Interviewer: What is the target?

Designer: It is a protein from Piroplasmida annotated as a chloroplastic 20 kDa chaperonin, possibly just one domain of it. Every structure and binding outcome discussed here comes from computation, with nothing measured.

Interviewer: The target sequence is: MTVAKKFIPLFDRVLVSKIKPELKTKSGILLPDSTNMSSRMAKVVAVGAGRITPNGDKVPPTLKVGDTVVIPDYGGMDLKFDGEVFTTYREEDIIGICN

The starting design, a 94-residue minibinder, is: SEVDEIFRQLLERFEEAYRRAPRPNAKLYRQLLEEMRLAKERGLSSNEITNFGLEAIELVAGKGTERRMRELRQIIASTKNEELRRRLEEIINR

Predicted structure:
């Protein structure tokens, strides 16, 4: 089931699905989140039509569905749809694209 | 229901954003809270409630009020619910 059927972001909002880090220990010890780059990566699952300028013009988004992005340590709002957690950000708060 | 669950999540964040706001606006908080509750009562979709709630959260947090009001005007212009449109226009235009 695609989240796009349940939530369509407006303006410059994007919806992402955080990529779960793999637990990789030879001894069974969990890796700290700060040492795992994948804990700050997410897949873009929906994008808005773009931000609105003071003149009323629409600026298209840079991100597209399917992009892998680096998300910040702060911000974002988790939204739960059908037991799955997604996170929404303003596009300007996304740190980068790492396809 | 799905709408009930998303409304609960949004309301929790809305109240937290107001509580942590550096310059809380109690009038705006009360107006937006009432509109969120009315939107749910009138059976707006999960998508509509979510998009309105996200704007309301940013507004009570004090984040870029002019930009958020511009965005809220666009939401108002696209809604088909006449009563909701009229009530939101009162918030925007006062």
């Amino acid at each position: 089931m695609t989240v796009a059927k349940k939530f369509i972001p407006l303006f410059d909002r994007v919806l992402v699905s955080k990529i779960k880090p793999e637990l990789k220990t030879k001894s069974g010890i969990l890796l700290p989140d700060s040492t795992n780059m994948s804990s700050r990566m997410a897949k873009v699952v929906a994008v808005g039509a773009g931000r609105i300028t003071p003149n009323g013009d629409k600026v298209p988004p840079t991100l597209k569905v399917g992009d892998t992005v680096v998300i910040p340590d702060y911000g974002g709002m988790d939204l739960k749809f059908d037991g799955e957690v997604f996170t929404t950000y303003r596009e300007e708060d996304i740190i980068g694209i790492c396809n | 229901s799905e709408v009930d669950e998303i409304f609960r999540q949004l309301l929790e964040r809305f109240e937290e954003a107001y509580r942590r706001a550096p310059r809380p606006n109690a009038k705006l908080y009360r107006q937006l809270l009432e509109e969120m509750r009315l939107a749910k009562e009138r059976g707006l979709s999960s998508n509509e409630i979510t998009n309105f709630g996200l704007e309301a959260i940013e507004l009570v947090a004090g984040k870029g009020t002019e930009r958020r009001m511009r965005e809220l005007r666009q939401i108002i212009a696209s809604t088909k619910n006449e009563e909701l449109r009229r009530r939101l226009e009162e918030i925007i235009n006062r």

Where do they meet?

Designer: The target's site spans strands and loops, with hydrophobic F7, L10, F11, M77, L79 and F81 alongside charged D12, R13 and R90. The binder covers it with helices 1, 3 and 4.

Interviewer: What does E89->Q do, in the binder's helix 5?

Designer: Predicted affinity holds level. Neither side chain makes steady contact with the target, and the starting design remains the current lead.

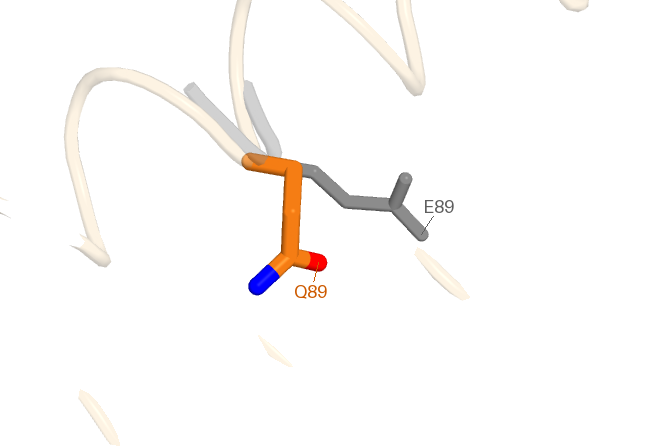
E89->Q, with no target residue close enough to draw; close-ups show old side chains in gray, new ones in orange and target residues in blue. These views use one predicted model apiece and draw its polar contacts as dashes; the description keeps to bonds found in a majority of the models.

Interviewer: And N51->Y, in helix 3?

Designer: The predicted effect is strongly negative, with no reliable bound arrangement. N51 sits against target F7 and L10 and hydrogen-bonds to the backbone of I8. A bulky tyrosine probably cannot fit there and keep that bond.

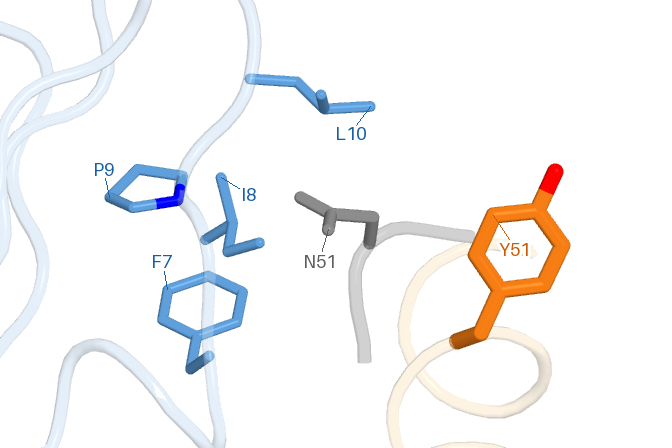
N51->Y overlaid on the earlier pose, near target F7, I8 and L10.

Interviewer: What about E55->V in helix 3 with R67->E in helix 4?

Designer: Predicted affinity rises, and this variant becomes the current lead. Valine gives up E55's salt bridges to target R13 and R90 and only grazes them. Position 67 loses its bridges to target D12 and E92, but escapes the like charge of R90 and now rests against R51. Less repulsion may help, though neither substitution can be credited alone.

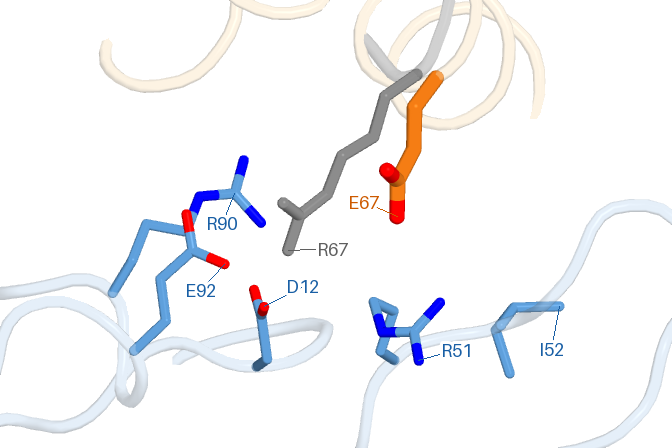
R67->E among target D12, R51, R90 and E92.

Interviewer: How does the binder's R13->K fare, in helix 1?

Designer: The predicted effect is neutral, so it is not kept. Both side chains lie against target M77, and a backbone hydrogen bond simply moves from target G76 to D78.

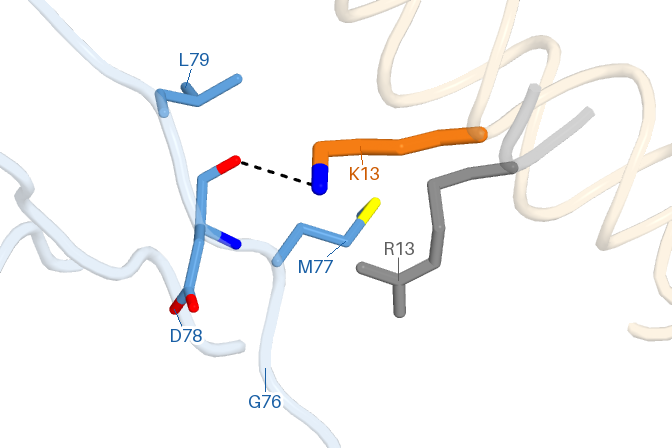
R13->K beside target G76, M77 and D78.

Interviewer: And S46->F, in helix 3?

Designer: It is computed to be favorable and joins the current lead. Serine scarcely reaches target K6, whereas phenylalanine nestles against K6, F7 and F81. The gain likely comes from covering hydrophobic surface that serine leaves open.

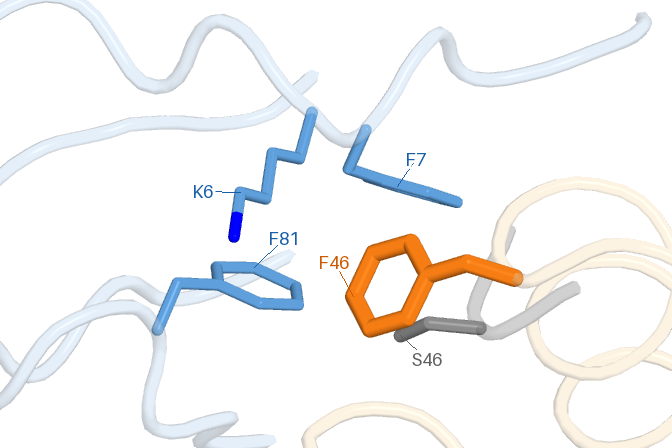
S46->F with target K6, F7 and F81.

Interviewer: What happens with E71->D, in helix 4?

Designer: Predicted affinity falls sharply. The shorter acid still touches target F11 and pairs with R90, even adding a bridge to target R13. The binder's R68 now approaches that same arginine, which may repel it, but the contacts do not readily explain so large a loss.

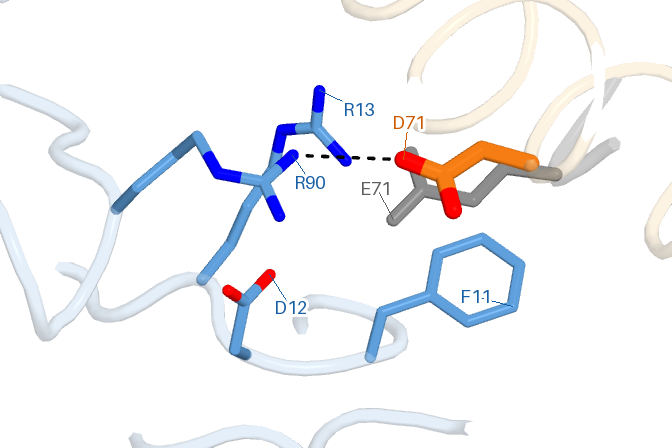
E71->D near target F11, D12, R13 and R90.

Interviewer: What of F52->L in helix 3 with T79->I in a loop?

Designer: The pair is computed to be unfavorable. Neither position steadily touches the target, before or after, yet the binder's F46 loses target F7 and its E2 slips off K6. An indirect shift in the binder's shape is plausible.

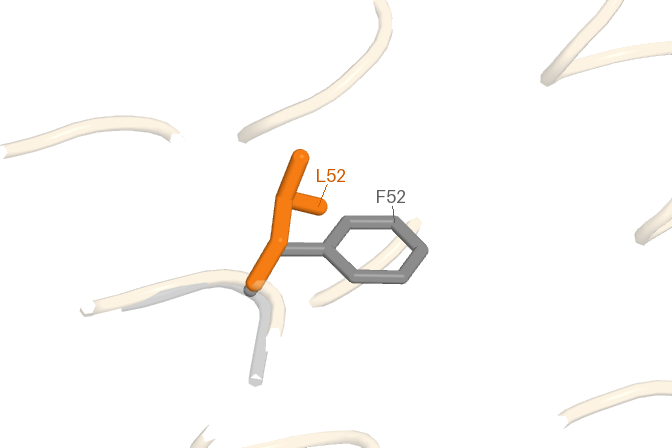
F52->L, with no target residue near enough to show.

Interviewer: And R70->F, in helix 4?

Designer: Predicted affinity is essentially unchanged. Arginine leans on target P54, and the ring extends that contact to I52 and T53. The wider contact brings no evident benefit, so R70 stays.

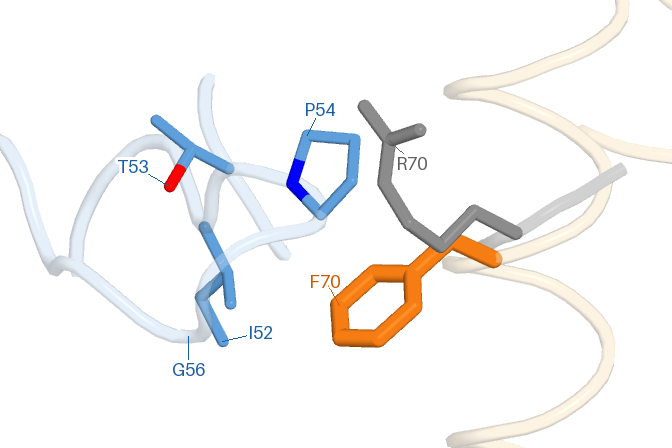
R70->F beside target I52, T53 and P54.

Interviewer: How about the binder's R13->I together with F46->E?

Designer: The predicted effect is severely negative, and no dependable complex emerges. Arginine's hydrogen bond to the target's D78 backbone is removed, and an acid replaces the ring lying on target F7 and F81. Burying a charge there could be costly, but this variant cannot separate the substitutions.

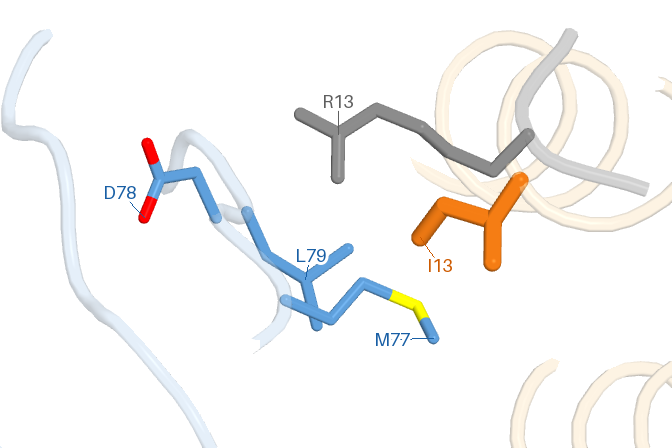
R13->I superimposed on the earlier pose, near target M77, D78 and L79.

Interviewer: What does I57->T do, in helix 3?

Designer: Predicted affinity falls. Threonine still touches target M77, but is smaller and more polar, probably a poorer partner for methionine. The binder's E58 also loses its salt bridge to target R90.

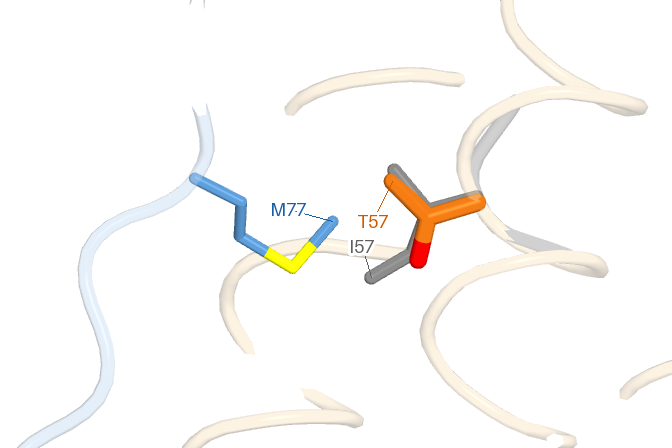
I57->T next to target M77.

Interviewer: And F46->W with R70->K?

Designer: Together they are computed to be highly unfavorable. Tryptophan keeps target K6, F7 and F81, and lysine keeps P54, but the binder's L54 comes away from target F7 and L79. The larger ring may push helix 3 outward, although lysine's share is unknown.

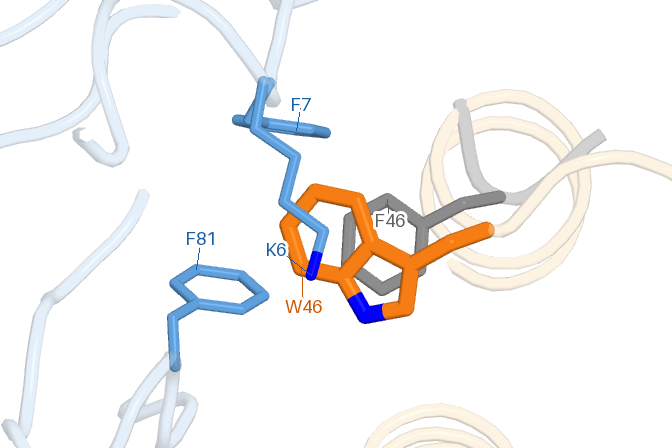
F46->W with target K6, F7 and F81.

Interviewer: What about the binder's R13->I alone?

Designer: The predicted effect is positive, making this the current lead. Isoleucine gives up the hydrogen bond to target D78 but stays on M77, which the binder's E58 now touches too. A compact hydrophobic side chain seems to suit that methionine better than arginine or lysine. This also points to F46->E as the trouble in the earlier pair.

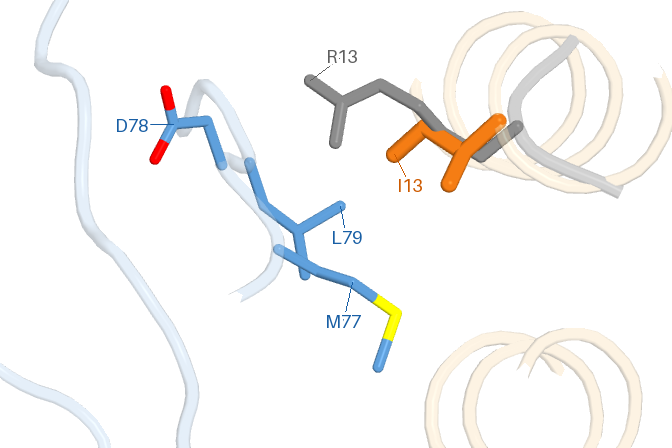
R13->I beside target M77, D78 and L79.

Interviewer: And R68->Y, in helix 4?

Designer: Predicted affinity falls steeply, with no trustworthy placement for the binder. R68 lies against target R90 despite their like charges. Removing that repulsion might seem helpful, so the contacts leave this unexplained; perhaps a rigid ring fits badly.

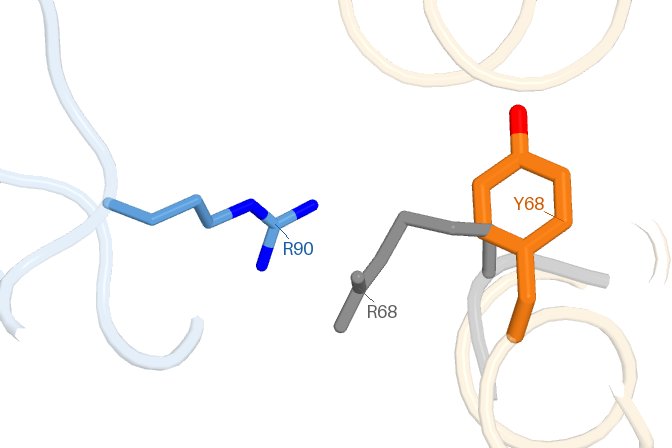
R68->Y laid over the earlier pose, near target R90.

Interviewer: How does E58->T fare, in helix 3?

Designer: It is computed to be very unfavorable, and the binding mode becomes uncertain. E58 forms salt bridges with target R13 and R90 while touching M77. Threonine lacks both the charge and the reach, which likely accounts for the loss.

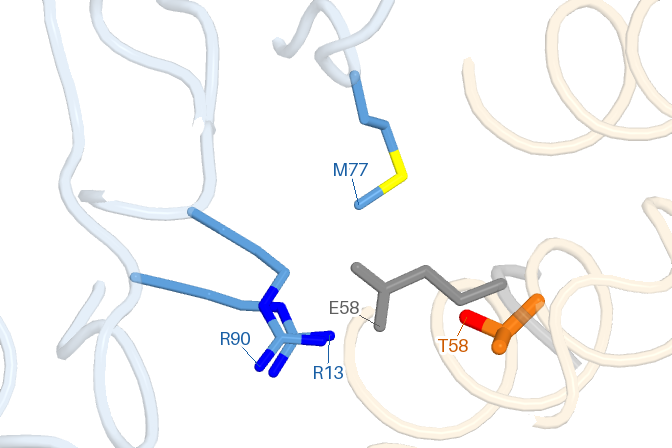
E58->T with target R13, M77 and R90.

Interviewer: What about L54->E in helix 3 with R70->K?

Designer: The predicted effect is heavily negative, leaving no convincing complex. L54 sits among target F7, R13, M77 and L79, a mostly hydrophobic hollow ill suited to an acid. Lysine is a milder change beside target P54, but its contribution is not isolated.

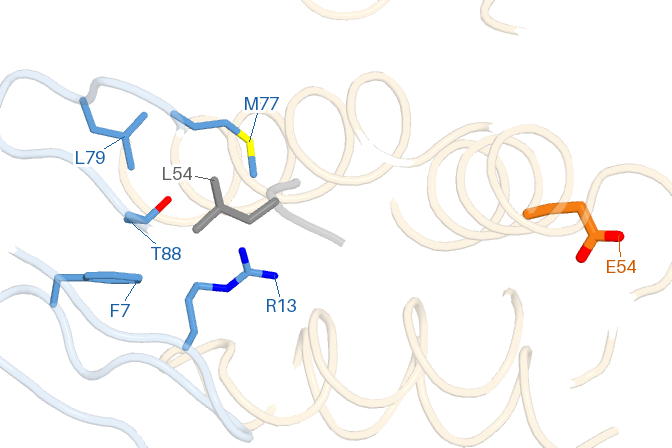
L54->E overlaid on the earlier pose, among target F7, R13, M77 and L79.

Interviewer: And E2->Y, in helix 1?

Designer: Predicted affinity hardly moves. Glutamate just brushes target K6, while tyrosine hydrogen-bonds to it and lies against K6 and D82. These contacts may be too exposed to matter, and E2 stays.

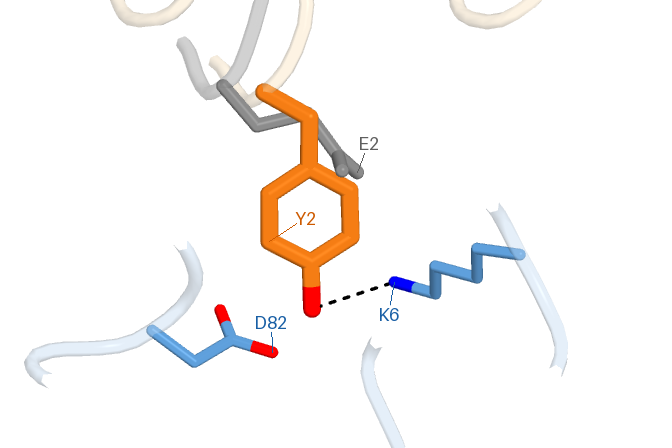
E2->Y near target K6 and D82.

Interviewer: What happens with T50->L in helix 3 plus R68->W?

Designer: Predicted affinity falls a long way, and the binder finds no credible position. T50 rests on target F7 and R68 on target R90, and both replacements add bulk. The tryptophan echoes the tyrosine result at 68, so leucine cannot be judged separately.

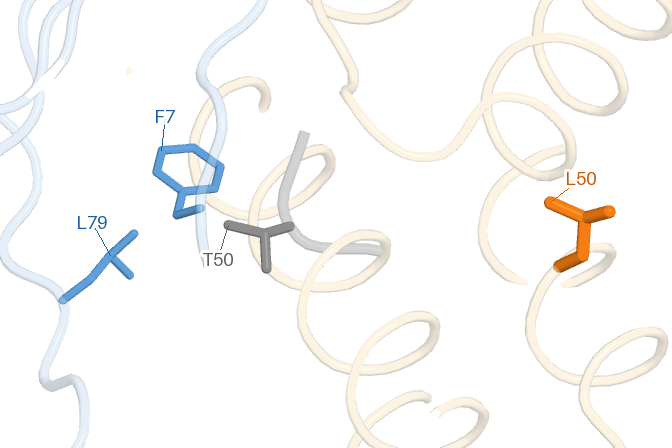
T50->L superimposed on the earlier pose, near target F7 and L79.

Interviewer: And F46->L?

Designer: The computed effect is about neutral. Leucine loses target F7 but keeps K6 and F81, suggesting that a medium-sized hydrophobic side chain is enough. The current lead retains F46.

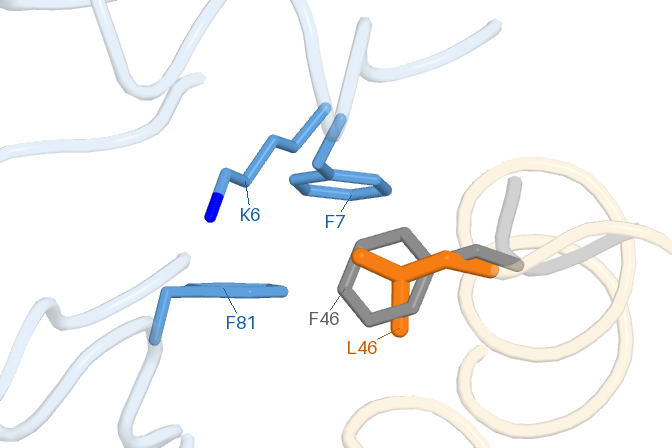
F46->L with target K6, F7 and F81.

Interviewer: What does L54->Q do?

Designer: It is computed to be strongly unfavorable, with no well-defined complex. Glutamine puts a polar amide where leucine meets target F7, M77 and L79. Since even this uncharged replacement fares badly alone, the hollow appears to need hydrophobic packing.

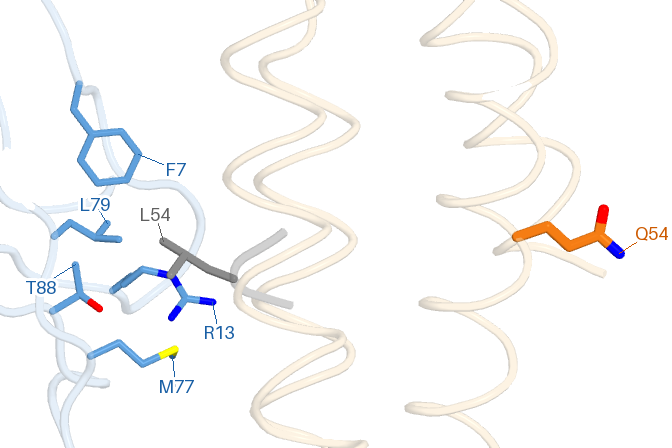
L54->Q laid over the earlier pose, among target F7, R13, M77 and L79.

Interviewer: Which design comes out best?

Designer: The one carrying R13->I, S46->F, E55->V and R67->E. Its predicted affinity is far above the start's, and its interface is modelled with confidence.

Its sequence is: SEVDEIFRQLLEIFEEAYRRAPRPNAKLYRQLLEEMRLAKERGLSFNEITNFGLVAIELVAGKGTEERMRELRQIIASTKNEELRRRLEEIINR

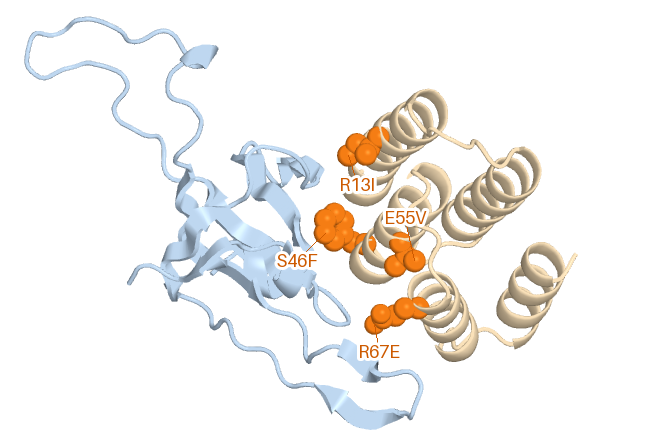
The final complex, with the target in pale blue, the binder in pale orange and side chains that differ from the start as orange spheres.

Interviewer: So what does this target want from a binder?

Designer: The predictions favor hydrophobic cover for the target's F7, M77, L79 and F81: leucine at binder position 54, isoleucine at 13 and 57, and phenylalanine or leucine at 46. They also favor N51 bonding to the target's backbone, and glutamates at 58 and 71 reaching its arginines. Valine at 55 and glutamate at 67 are supported only as a pair.

They disfavor polar side chains at 54 and 57, shorter ones at 58 and 71, aromatic rings at 51 and 68, and probably an acid at 46. Extra contacts from positions 2 and 70 bring no clear predicted gain.